Substitutions in a minibinder against a bacterial glycosyltransferase

The starting design lays two helices across a bacterial glycosyltransferase. Helix 1 follows a target helix, while helix 2 crosses a neighbouring strand and loops. All structures and binding effects here are computed, not measured.

Target: MKRIIVFLKYPEPGQVKTRLAAVVGSEAAARLARHFAEATLAETLELDLPVDICFAPEEREAEIRAWLGQANTYSVQRGADLGERMQNAFTAAFAQGAERVVLVGTDAPDRPASFMTDALELLEDHDVVLSPALDGGYHLIAMSVRGFAAEAFQGISWSTPQVLAQTLIALRRAGRRVYMLPPWRDIDDKAGLDDYLEIHPEATGLLEGTASTEGDGPCRTKA

Starting binder: MEEEEFKEFIEELVEAALEILRDQKSKKYREEFKKVMIRIMKRLAKMLGNEELLEEFLKEIEK

Residues numbered above 100 belong to the target, the rest to the binder. Each mutant is built on and compared with the template, the best design so far.

Mutant 1. Leu13 in helix 1 rests on target Ala165, Leu168 and Ile169; loop residue Gln24 hydrogen-bonds to His126 and touches Tyr179. True or false: p.Leu13Phe with p.Gln24His would boost affinity? Prediction: false; affinity falls. Both new residues keep their predecessors' partners. Glu15 loses Arg172 and Val36 loses Met180, perhaps because the rings shift the fit.

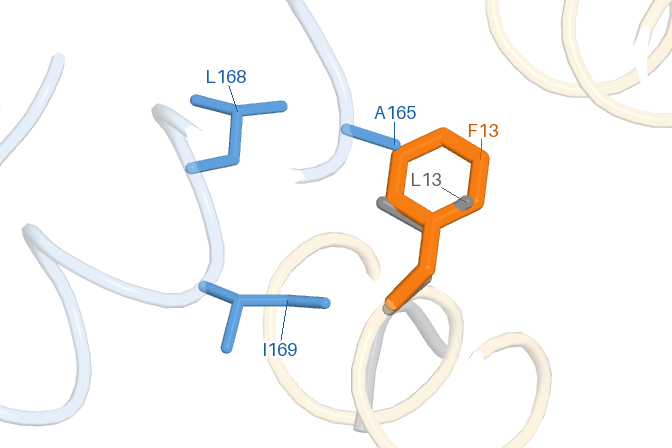
p.Leu13Phe beside Ala165, Leu168 and Ile169, with the old side chain gray, the new orange and target residues blue. In every panel, a dashed line is a polar contact in that particular model; the description keeps to bonds found in a majority of the models.

Mutant 2. Asp23 in helix 1 forms a salt bridge with target Arg177; Phe33 in helix 2 lies against Met180. Is p.Asp23Glu with p.Phe33Lys harmful or helpful? Prediction: very harmful. No reliable pose emerges. Glutamate preserves the charge, so lysine in a hydrophobic site is the likelier culprit.

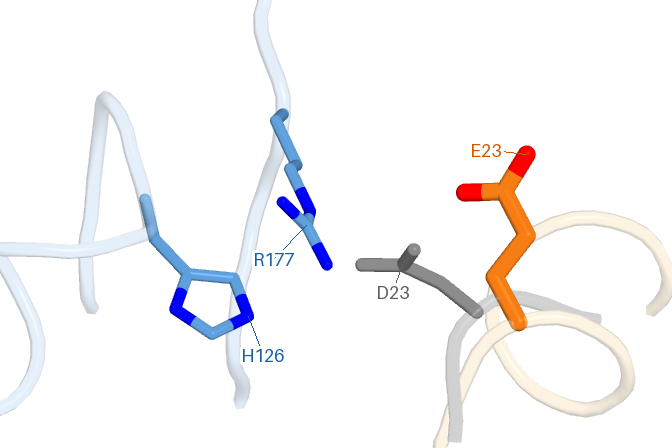
p.Asp23Glu overlaid on the template's pose, near His126 and Arg177.

Mutant 3. Gln24 meets target His126 and Tyr179; Leu44 in helix 2 touches Gln162. What's the verdict on p.Gln24Ser with p.Leu44Ala? Prediction: unfavorable, with much weaker binding. Neither replacement keeps a consistent contact, and Met47 also loses Gln162. Both are probably too short.

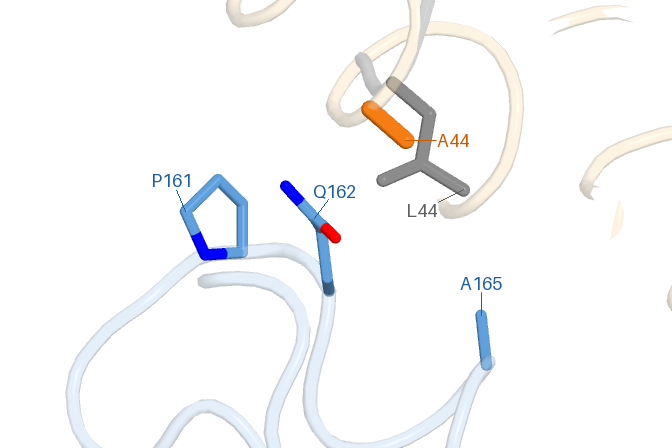
p.Leu44Ala near Pro161, Gln162 and Ala165.

Mutant 4. Ile20 in helix 1 touches target Val178; Arg43 in helix 2 lies against Asp135 and Pro161, hydrogen-bonding to the Asp135 backbone. Does p.Ile20Leu with p.Arg43Thr bind more strongly or weakly? Prediction: more weakly. Leu20 adds Leu168, but Thr43 keeps only Pro161. Losing arginine's reach and hydrogen bond may outweigh the extra packing.

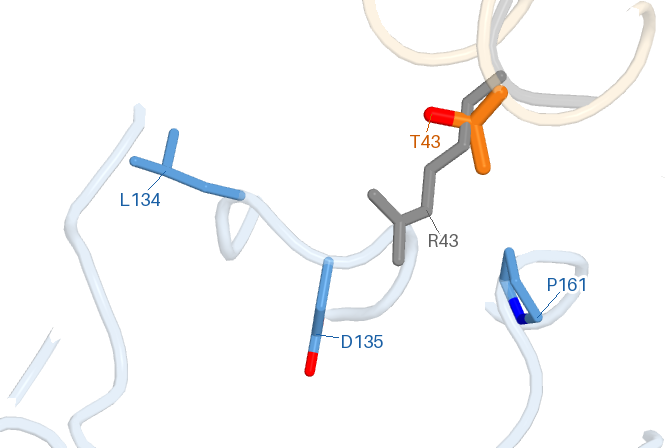
p.Arg43Thr with Leu134, Asp135 and Pro161.

Mutant 5. Glu19 in helix 1 pairs with target Arg172; Tyr29 in helix 2 covers Tyr179 and Met180, hydrogen-bonding to the latter's backbone. Does p.Glu19Gln with p.Tyr29Asp favor or disfavor binding? Prediction: it strongly disfavors binding. The binder sits differently, and both positions disengage. Removing a salt bridge and a ring together plausibly unseats it.

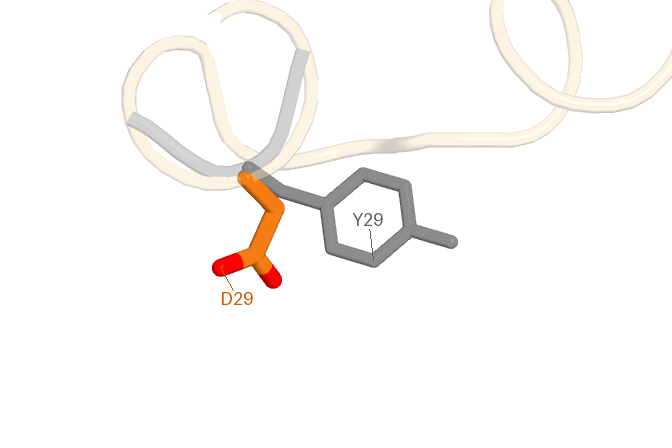
p.Tyr29Asp with the template overlaid on the mutant's pose, no target residue being near enough to draw.

Mutant 6. Ala16 in helix 1 nestles against target Leu168 and Arg172; Phe33 touches Met180. True or false: p.Ala16Gln with p.Phe33Met would raise affinity? Prediction: false; affinity drops sharply. The binder cannot be placed confidently. Glutamine may crowd the target helix, and methionine may replace the ring poorly.

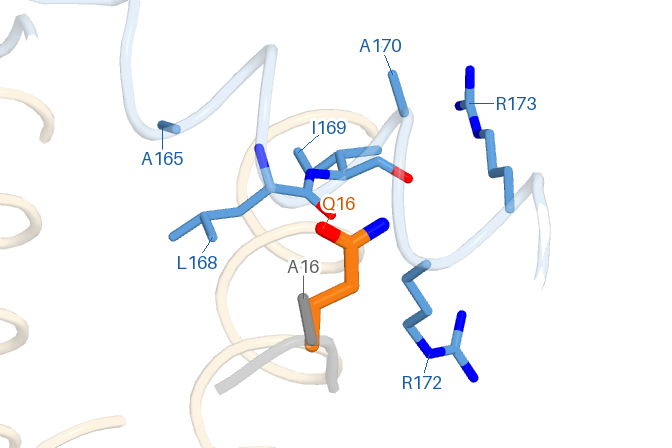
p.Ala16Gln overlaid on the template's pose, near Leu168, Ile169 and Arg172.

Mutant 7. Tyr29 engages target Tyr179 and Met180; Arg39 in helix 2 only grazes Leu134. Does p.Tyr29His with p.Arg39Gly hurt or help? Prediction: neither; it is roughly neutral, and the template stays. His29 hydrogen-bonds to Tyr179 and touches Pro182, Gln24 switches its hydrogen bond from His126 to the Met180 backbone, and Gly39 contacts nothing steadily. Histidine seems a workable ring here, though helix-weakening glycine could mask a gain.

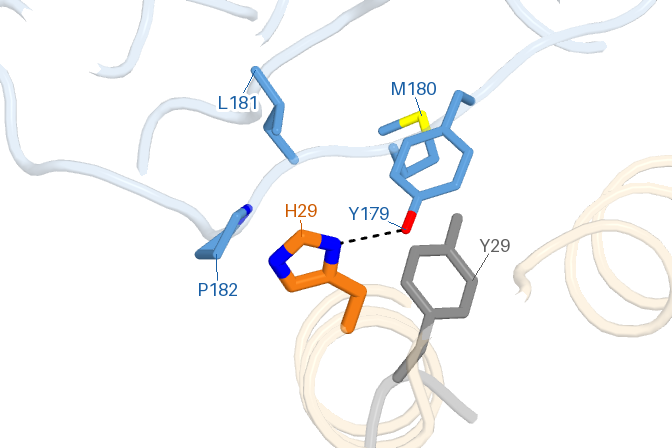
p.Tyr29His beside Tyr179, Met180 and Pro182.

Mutant 8. Glu12 in helix 1 touches target Ile169 and forms a salt bridge with Arg173; Ala16 meets Leu168 and Arg172. How do p.Glu12Arg and p.Ala16Tyr fare together? Prediction: unfavorably, with far weaker binding. No dependable pose results. Arg12 would face like charges and Tyr16 probably lacks room; either could suffice.

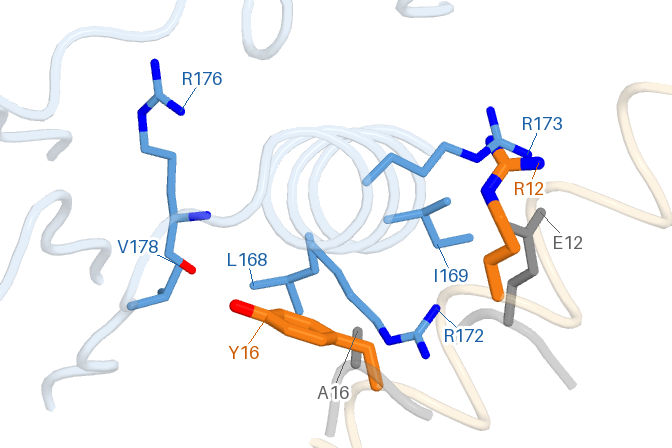
p.Ala16Tyr and p.Glu12Arg overlaid on the template's pose, near Leu168, Ile169, Arg172 and Arg173.

Mutant 9. Phe33 touches target Met180; Met37, one turn along, touches Leu168 and Met180. Is p.Phe33Tyr with p.Met37Val a stronger or weaker binder? Prediction: much weaker. Tyr33 keeps Met180, but Val37 falls short of the target, and Leu13 loses Leu168. A shorter side chain and an added hydroxyl may both spoil hydrophobic packing.

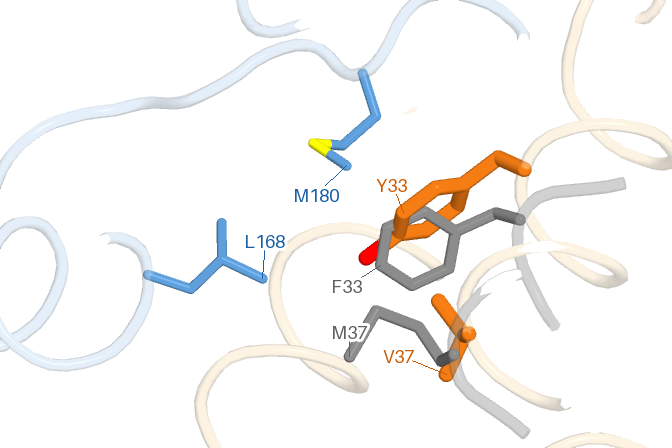
p.Phe33Tyr and p.Met37Val with Leu168 and Met180.

Mutant 10. Ala16 sits against target Leu168 and Arg172; Arg43 reaches Asp135 and Pro161. How does p.Ala16Leu with p.Arg43Gln affect binding? Prediction: it heavily disfavors binding. No trustworthy pose appears. Three larger residues at position 16 now share this result, suggesting a size limit, although each comes with a second substitution.

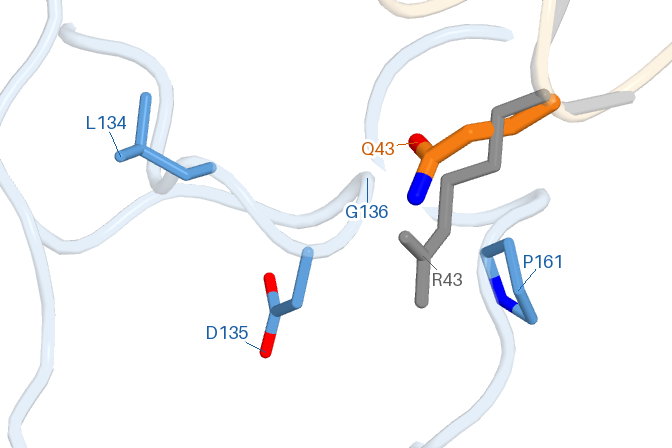
p.Arg43Gln overlaid on the template's pose, near Leu134, Asp135, Gly136 and Pro161.

Mutant 11. Tyr29 engages target Tyr179 and Met180; Leu44 touches Gln162. True or false: p.Tyr29His with p.Leu44Ile would boost affinity? Prediction: true; affinity rises, and both substitutions enter the template. His29 and Gln24 rearrange as in mutant 7, Ile44 adds Pro161, and Ile20 gains Met180. Branched isoleucine may fit the target loop better, but neither substitution is tested alone.

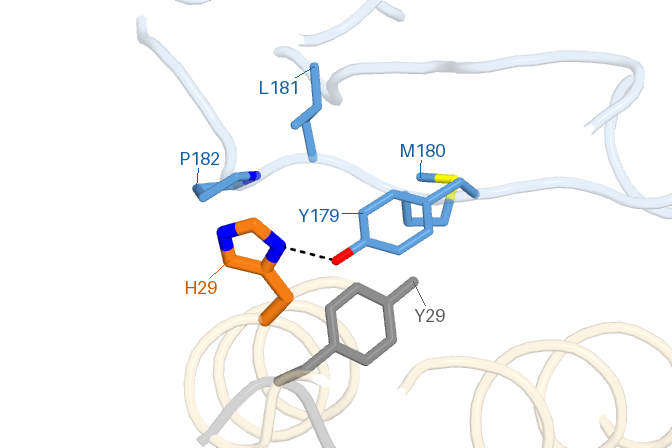
p.Tyr29His with Tyr179, Met180 and Pro182.

Mutant 12. Phe33 now touches target Leu168 and Met180, and Arg39 hydrogen-bonds to the Leu134 backbone. Is p.Phe33Tyr with p.Arg39Trp harmful or helpful? Prediction: very harmful. Tyr33 loses Leu168, and Trp39 merely brushes Leu134, without the hydrogen bond. As in mutant 9, the hydroxyl may suit this nonpolar patch poorly.

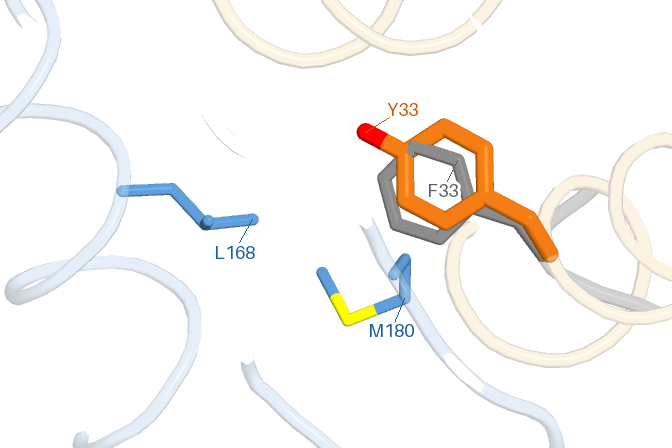
p.Phe33Tyr beside Leu168 and Met180.

Mutant 13. Phe9 in helix 1 covers target Ala165, Gln166 and Ile169; Glu12 meets Ile169 and Arg173. What's the verdict on p.Phe9His with p.Glu12Asp? Prediction: indifferent, with no real change; the template stays. His9 keeps Ile169 and hydrogen-bonds to Arg173, while Asp12 pairs with both Arg172 and Arg173. Ile44 loses Pro161 and Gln162, so polar gains may be offset by lost packing.

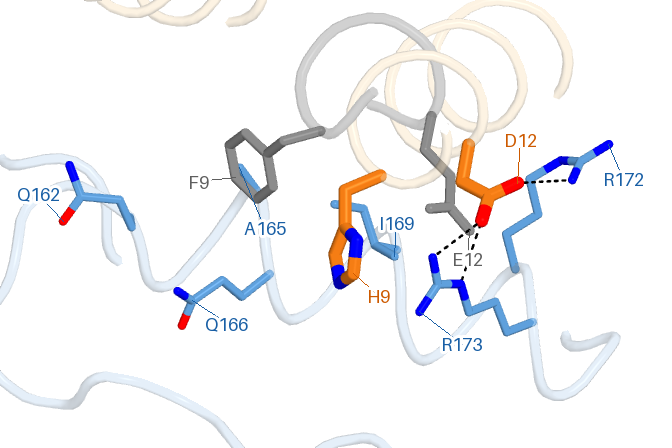
p.Phe9His and p.Glu12Asp near Ala165, Gln166, Ile169, Arg172 and Arg173.

Mutant 14. Gln24 touches target Tyr179 and hydrogen-bonds to the Met180 backbone; His29 hydrogen-bonds to Tyr179 and touches Pro182. Is p.Gln24Ile with p.His29Gln stronger or weaker than the template? Prediction: far weaker. The pose changes, and neither replacement holds the target. Isoleucine's side chain cannot hydrogen-bond and glutamine has no ring, which probably frees the binder from the strand.

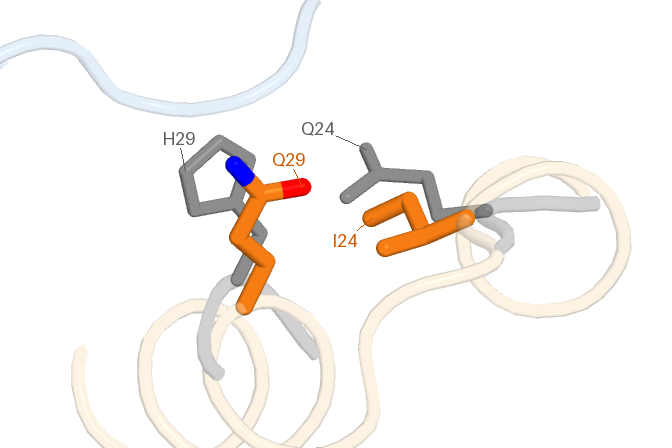
p.His29Gln and p.Gln24Ile with the template overlaid on the mutant's pose, no target residue being near enough to draw.

Mutant 15. Phe9 covers target Ala165, Gln166 and Ile169; binder Leu48 in helix 2 has no lasting target contact. Does p.Phe9Tyr with p.Leu48Phe favor or disfavor binding? Prediction: it favors binding, and both are kept. Tyr9 retains Ile169 and hydrogen-bonds to Gln162, which Phe48 also reaches, and Arg43 regains its bond to the Asp135 backbone. Enclosing Gln162 from both helices may explain the gain.

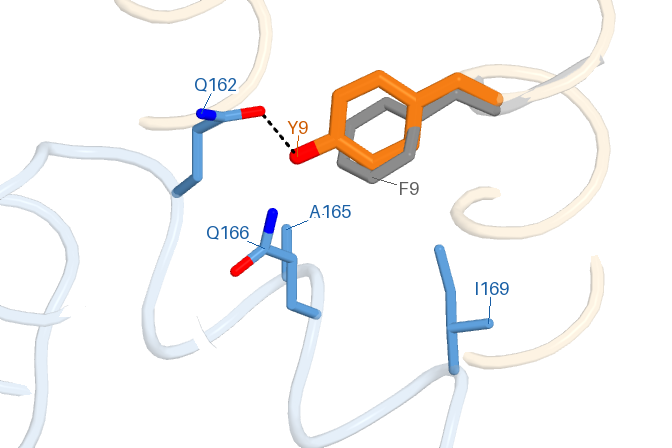
p.Phe9Tyr with Gln162, Ala165, Gln166 and Ile169.

The best design is mutant 15, carrying p.Phe9Tyr, p.Tyr29His, p.Leu44Ile and p.Leu48Phe. It has a confidently modelled interface and is predicted to bind better than the start.

Final binder: MEEEEFKEYIEELVEAALEILRDQKSKKHREEFKKVMIRIMKRIAKMFGNEELLEEFLKEIEK

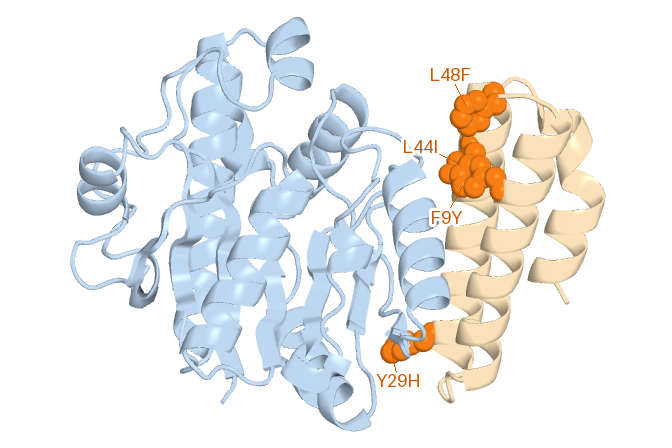
The final complex, target pale blue and binder pale orange, with side chains that differ from the start as orange spheres.

Since substitutions come in pairs, single-position preferences remain inferences. The predictions favor a hydrophobic centre of binder Leu13, a small Ala16, Ile20 and Phe33 over target Leu168, Ile169, Val178 and Met180, with Met37 retained. They favor acidic residues at 12, 15, 19 and 23 facing the target's arginines. Along the target strand, they favor Gln24 and a hydrogen-bonding ring at 29. At the other end, they favor long Arg43 reaching the Asp135 backbone, and Tyr9, Ile44 and Phe48 around Gln162. They disfavor enlarging position 16, reversing the charge at 12, replacing Phe33, removing the ring at 29, and shortening 24, 37, 43 or 44.